User: My target is a DUF1876 domain-containing protein from Actinomycetes: MIHTKRWTVDVLLTEDDGHTRAEAALRPGPRSDSERELRGVGHARRHPADAEIPKIGDEVAASRALSELAHLLLDVAAGHIEAVTHQTAHLRMPQHHQGVRP
My starting nanobody, numbered sequentially along the chain, is: QVQLVESGGGLVQPGGSLRLSCAASGSGFIVLRQGWYRQAPGKQRELVAHIDALGPIEYADSVKGRFTISRDNAKNTVYLQMNSLKPEDTAVYYCNELSRRRGGGGYPSRKLYNSWGQGTQVTVSS

In silico complex, binder last:
Amino acid sequence: MIHTKRWTVDVLLTEDDGHTRAEAALRPGPRSDSERELRGVGHARRHPADAEIPKIGDEVAASRALSELAHLLLDVAAGHIEAVTHQTAHLRMPQHHQGVRP
Amino acid sequence: QVQLVESGGGLVQPGGSLRLSCAASGSGFIVLRQGWYRQAPGKQRELVAHIDALGPIEYADSVKGRFTISRDNAKNTVYLQMNSLKPEDTAVYYCNELSRRRGGGGYPSRKLYNSWGQGTQVTVSS
């Protein structure tokens, strides 16, 4: 049996006075649950002298927002693994715990 | 760094309801988990409920069906709706938050912040 989950990421860009801010909002599932989301935020500042270089701020800000989101997603995975390990008294000497923190 | 302020505690009769609030202050933090814990006199602090950024909501068995945790991201506030209260629910209720600082150009801070509020008293008694 195949189980499918769908996640969506909405990227909202806001530009004000040469500064672009991007928010990448990850929400699990097709049913929106605004209580559960993970956001990455990125910024880019367009130099005033670069008025003729459109949209570079958009790509840079969006890239940074998505990068932050990706790192936070790994944090959630690592914290979840730690919680499971703690609760189940890790069965033996799992091979990958060591670089484990704490 | 993150400050948590609980409110909504008080004295209530058995079968009554209360709604606890926990307002978080501090800019530049990314919330990974929020929750409520409680500590009755002479007992250890115990989990009541928590809500993860992406994971499931979890409740202690003793409160399932009676308590509901929820979150308003716009207000940076987490709530605990407590219904059908029993004398056994008497305790100090603490808000907890696990978070990280935004790190700038796409890399959040590596430090994981574990913050606690000062607590709000809930007393269920005739």
């Amino acid at each position: 049996m195949i189980h499918t989950k769908r996640w969506t990421v909405d990227v909202l860009l806001t530009e004000d006075d040469g500064h672009t801010r991007a928010e990448a909002a990850l929400r699990p599932g097709p049913r929106s649950d605004s209580e559960r989301e993970l956001r990455g935020v990125g910024h880019a500042r367009r130099h005033p002298a670069d008025a003729e270089i459109p949209k570079i701020g958009d790509e840079v800000a969006a890239s940074r927002a998505l990068s932050e989101l990706a790192h936070l997603l790994l944090d959630v995975a690592a914290g979840h693994i730690e919680a499971v390990t703690h609760q189940t008294a890790h069965l033996r000497m799992p091979q990958h715990h060591q670089g484990v923190r704490p | 760094q993150v400050q948590l302020v609980e409110s909504g505690g008080g004295l209530v009769q058995p079968g009554g309801s209360l709604r606890l609030s926990c307002a978080a202050s501090g800019s530049g933090f990314i919330v990974l988990r929020q929750g409520w814990y409680r500590q009755a006199p002479g007992k250890q602090r115990e989990l009541v409920a928590h809500i993860d950024a992406l994971g499931p909501i979890e409740y202690a068995d003793s409160v399932k069906g009676r308590f509901t945790i929820s979150r308003d991201n716009a207000k940076n506030t987490v709530y605990l709706q407590m219904n059908s209260l029993k004398p056994e629910d008497t305790a100090v209720y603490y808000c907890n938050e696990l978070s990280r600082r935004r790190g700038g150009g796409g890399y959040p801070s590596r430090k994981l912040y574990n913050s606690w509020g000062q607590g709000t008293q809930v007393t269920v008694s005739s």
Where does it sit?

Expert: It is modelled against the target's helical stretch around E68 to D75, and the neighbouring loop and strand around E35 to V41. All structures and binding effects here are computed estimates, untested by experiment. Each mutant is compared with the reference, the best design so far.

User: I'm deciding whether to order L54R. Does it bind better or worse?

Expert: Far worse, by prediction. In CDR2, L54 nestles against target L26, P28, E37 and L38, while the mutant has no reliable pose. This largely hydrophobic patch probably accommodates a charge poorly.

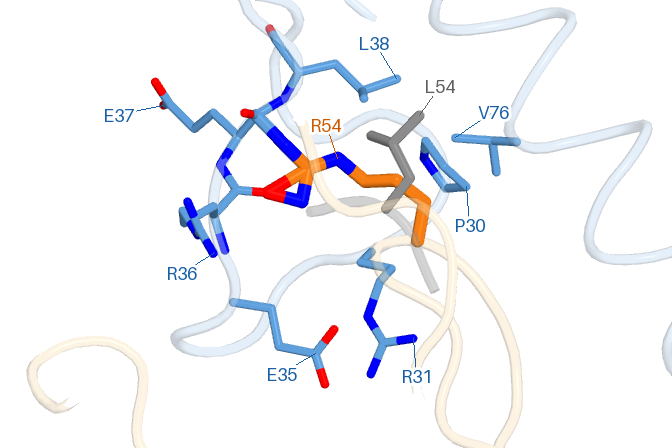
L54R is shown near target E37, L38 and V76, with the old side chain gray, the new one orange and target residues blue. Here and below, any dashes link polar atoms that lie close in one sampled model; the description keeps to bonds found in a majority of the models.

User: Suppose L32F were introduced. What would happen?

Expert: Binding would probably weaken. L32 in CDR1 rests against target D75, and with phenylalanine the placement becomes uncertain. The rigid ring may be too bulky.

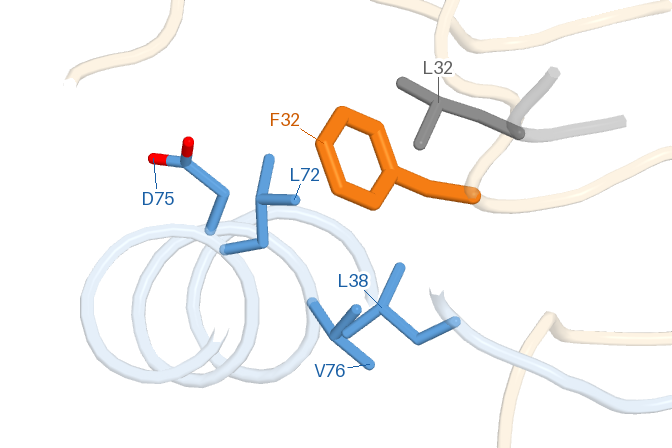
L32F is shown with target L72, D75 and V76.

User: Does I30D with L32M enhance binding?

Expert: No, predicted binding falls sharply. These CDR1 residues originally contact target L72 and D75, respectively, and the mutant docks unconvincingly. Aspartate seems a poor partner for leucine, but either mutation could be responsible.

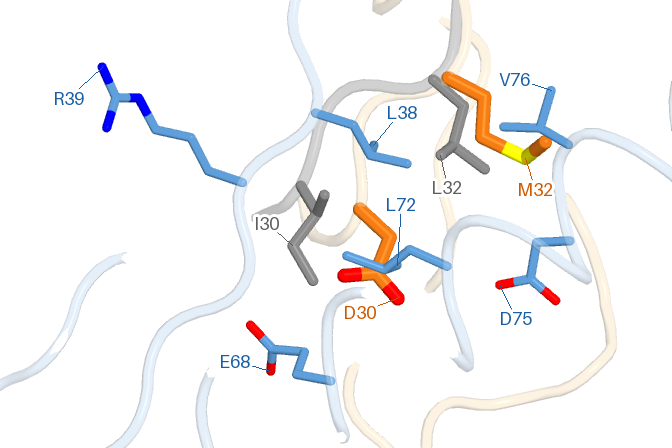
I30D and L32M are laid onto the reference pose near target L72 and D75.

User: Is G105D going to bind worse?

Expert: No, it is predicted to bind better, and becomes the reference. This CDR3 position only grazes target R64, before and after. Elsewhere, a backbone hydrogen bond to target R36 passes from binder G55 to L54, and binder N73 gains one to target E35's backbone. An acid near arginine may help, though the contacts don't clearly explain the gain.

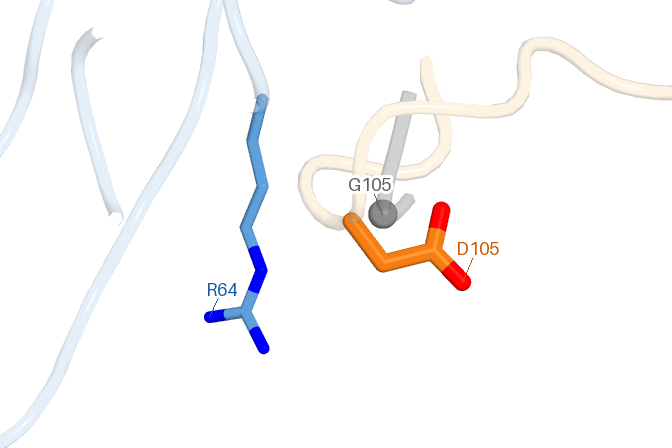
G105D is shown with target R64.

User: With G104A, is binding tightened or loosened?

Expert: Loosened, by the look of the model. G104 in CDR3 makes a backbone hydrogen bond with target H43, which alanine loses. Binder R102 and G103 also lose hydrogen bonds, although D105 gains a salt bridge with target R64. The loop may need a conformation that glycine adopts most easily.

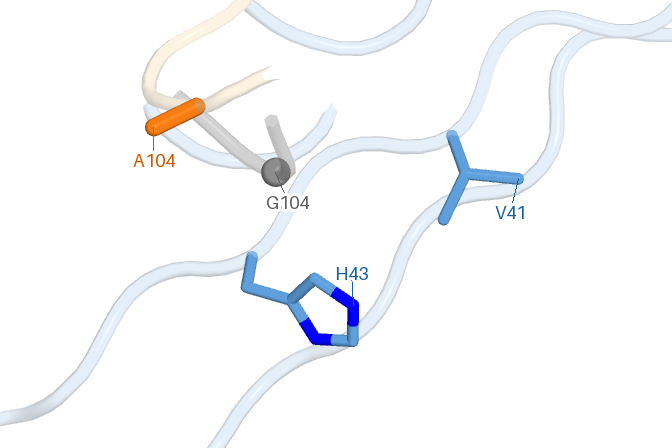
G104A is shown with target V41 and H43.

User: Does D105E with Y107S do anything to binding?

Expert: Yes, it greatly weakens predicted binding, leaving no dependable pose. In the reference, D105 skims target R64 and Y107 lies against target H71. Losing the aromatic ring is a plausible cause, but these CDR3 mutations aren't separated.

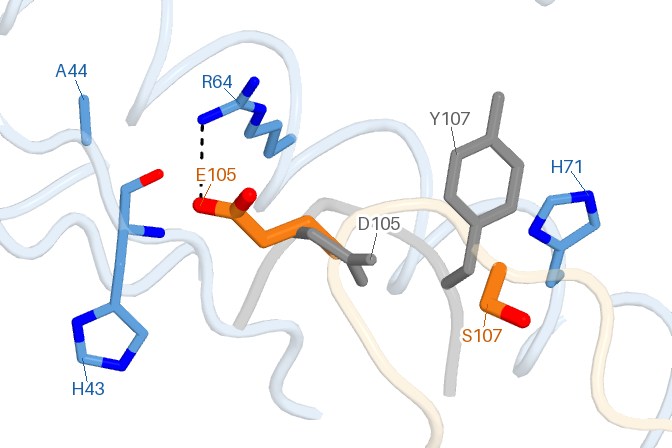
D105E and Y107S are shown with target R64 and H71.

User: I'm considering R102Y. Better or worse?

Expert: Much worse, in the prediction. R102 in CDR3 hydrogen-bonds to target R39's backbone, packs on target V41 and forms a salt bridge with target E68. Tyrosine cannot supply that charge, which may be why no convincing complex emerges.

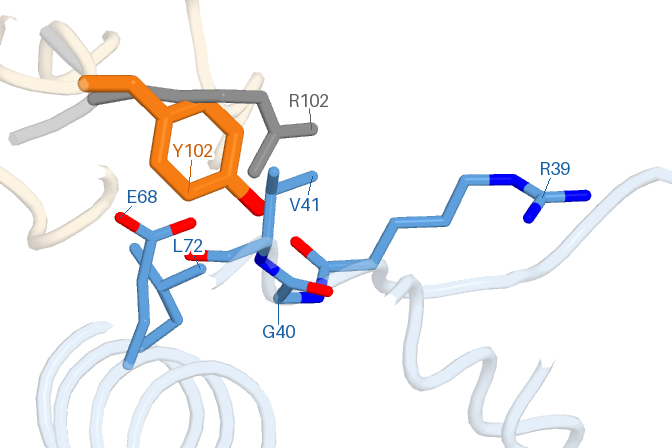
R102Y is laid onto the reference pose near target R39, V41 and E68.

User: What would happen with Q34R and E58I together?

Expert: Binding would likely improve, so both enter the reference. Position 34 in CDR1 has no lasting target contact either way, while 58 in CDR2 goes from none to packing on target H80. The pose shifts, bringing binder H50 onto target A83 and D52 onto target V76, and binder N73 gains a hydrogen bond to target E35. The added hydrophobic contact may help, but neither mutation can be credited alone.

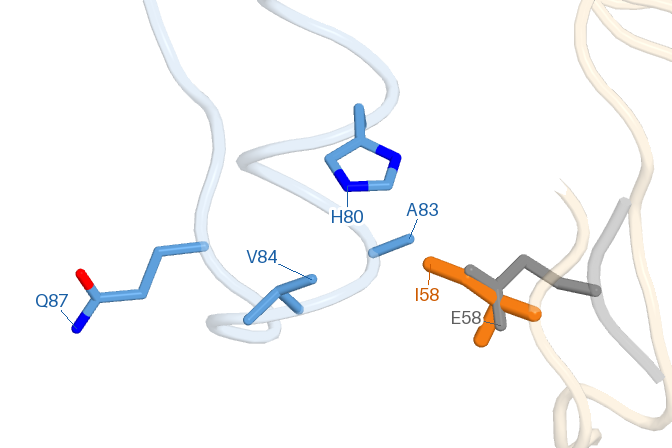
E58I is shown with target H80, A83 and V84.

User: Does R33N with P108Y enhance binding?

Expert: No, predicted binding is about the same, so the reference stays. In CDR1, position 33 trades a hydrogen bond to target G79's backbone for one to V76's, and packs on G79. In CDR3, proline touches target E68, H71 and L72, whereas tyrosine packs and hydrogen-bonds only with H71. The pose shifts, and new packing elsewhere seems to offset three lost CDR3 hydrogen bonds.

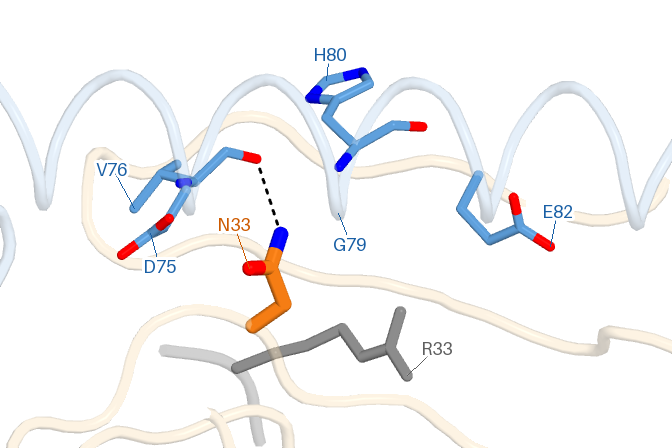
R33N is shown with target V76, G79 and E82.

User: Is L54N with G55S going to bind worse?

Expert: Yes, far worse by prediction, with no trustworthy pose. L54 contacts target L26, P28 and E37 in the reference, and G55 brushes target R36. As with L54R, a polar group replaces leucine at a greasy patch, though serine may contribute too.

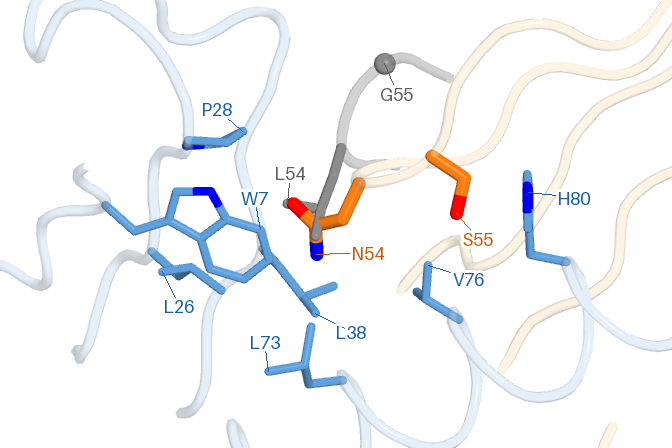
L54N and G55S are laid onto the reference pose near target L26, P28 and L38.

User: Do G104L and G106Q together tighten or loosen binding?

Expert: They loosen it greatly in the model. The glycines' backbones hydrogen-bond to the target, G104 with H43 and G106 with S67 and E68. Leucine holds no contact, and glutamine only grazes target H43 and R64. The pose shifts and binder R100, Y107 and P108 lose packing, suggesting the loop no longer fits.

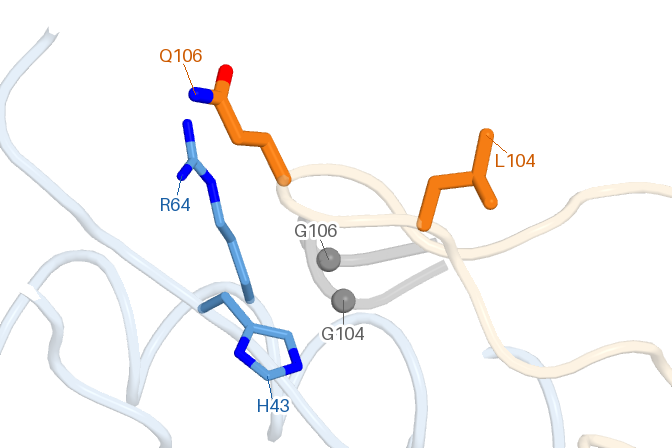
G104L and G106Q are shown near target H43 and R64, with the old binder laid onto the new pose.

User: Does L98R do anything at all?

Expert: Yes, it strengthens predicted binding and joins the reference. L98 in CDR3 has no stable target contact, while arginine reaches target E82 for a salt bridge, the likely source of the gain. Binder L54 and R71 also gain packing, while H50 and D52 lose theirs.

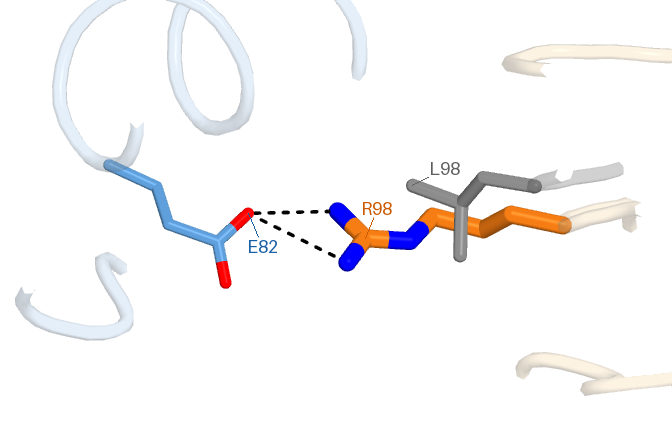
L98R is shown with target E82.

User: If I order G104S, should I expect better or worse?

Expert: Worse; computed binding drops. Serine loses glycine's backbone hydrogen bonds to target H43 and E68, and binder G103 loses its bond to E68. As with alanine, binder D105 pairs with target R64 without making up the loss. Even a small side chain seems to disturb this turn.

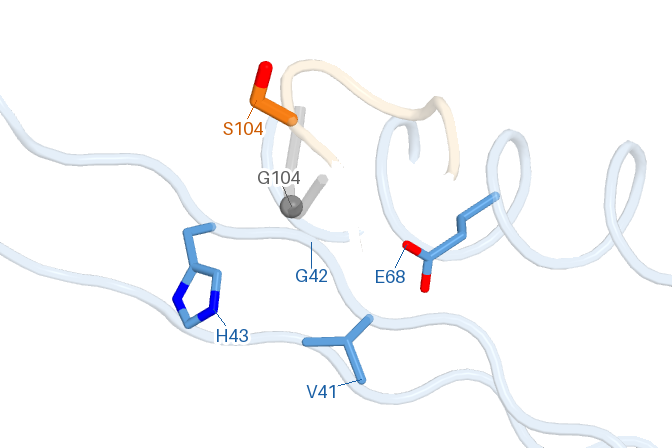
G104S is shown with target H43 and E68.

User: Suppose G106L were introduced alone?

Expert: Binding would probably weaken greatly. Glycine's hydrogen bonds to target S67 and E68 vanish, and leucine finds no steady partner. The pose shifts, also breaking binder A53's backbone bond with target E37. A side chain here probably keeps the loop from lying close to the helix.

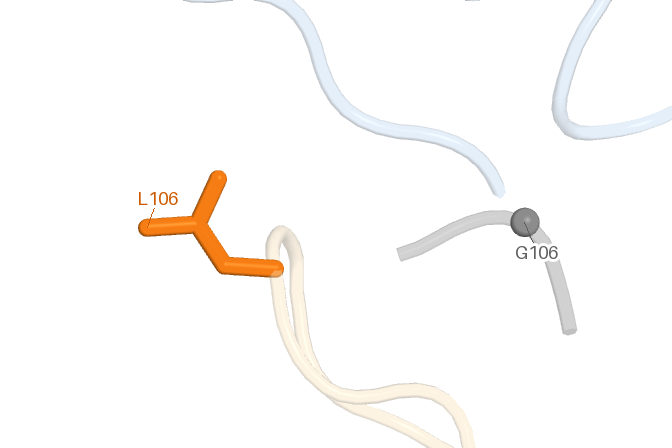
G106L is shown with the old binder laid onto the new pose and no target residue close enough to draw.

User: Does Y107W enhance binding?

Expert: No, predicted binding is essentially unaltered, and tyrosine stays. Both rings pack on target H71, so either aromatic seems adequate.

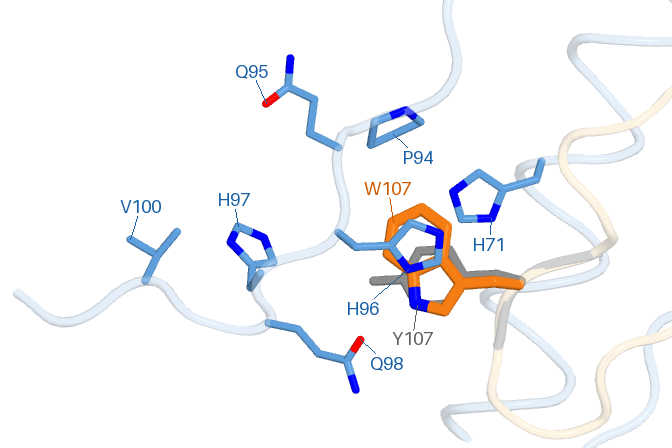
Y107W is shown with target H71, H97 and Q98.

User: Is R102T going to bind worse?

Expert: Yes, it is expected to. Threonine keeps the packing on target V41 but loses the hydrogen bond to target R39 and the salt bridge with target E68. Together with R102Y, this suggests arginine's reach and charge matter.

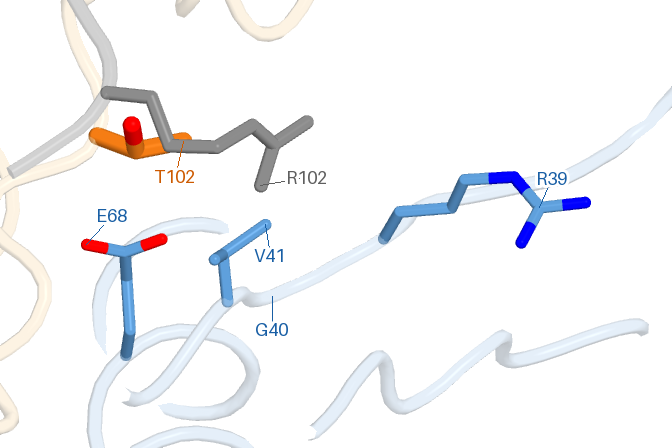
R102T is shown with target R39, V41 and E68.

User: With R100M, is binding tightened or loosened?

Expert: Much loosened, going by the model. R100 in CDR3 packs and forms a salt bridge with target D75, whereas methionine settles on target L72. The pose shifts, and binder A53 and L54 lose backbone hydrogen bonds to target E37 and R36. New packing elsewhere apparently cannot replace the charge pair.

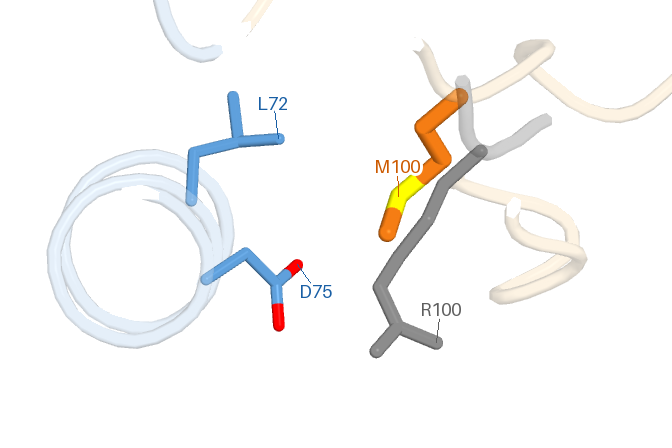
R100M is shown with target L72 and D75.

User: Which design comes out best?

Expert: The one carrying Q34R, E58I, L98R and G105D, which has a confidently modelled interface and is predicted to bind far better than the start: QVQLVESGGGLVQPGGSLRLSCAASGSGFIVLRRGWYRQAPGKQRELVAHIDALGPIIYADSVKGRFTISRDNAKNTVYLQMNSLKPEDTAVYYCNERSRRRGGDGYPSRKLYNSWGQGTQVTVSS

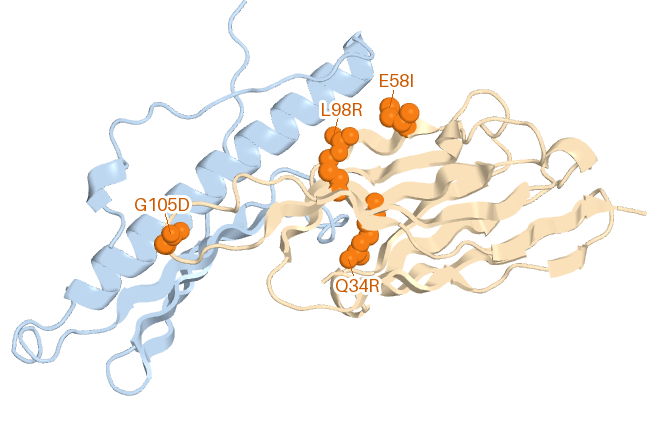
The final complex is shown with the target pale blue, the binder pale orange and side chains differing from the start as orange spheres.

User: So what does this target want from a binder?

Expert: The predictions favor arginines at binder 98, 100 and 102, facing the target's acidic E82, D75 and E68. They favor glycines at 104 and 106, whose backbones bond to target H43, S67 and E68, with aspartate between them, which ends up paired with target R101.

They also favor leucine at binder 54 against target P28, L38 and V76, leucine at 32 against target D75, and an aromatic at 107 against target H71. Binder I30 on target L72 and I58, finally on target A83, add hydrophobic packing, though neither is varied alone.

The changes to avoid, by these predictions, are side chains at binder 104 or 106, loss of charge at 100 or 102, a bulky ring at 32, and charged or probably any polar residues at 54.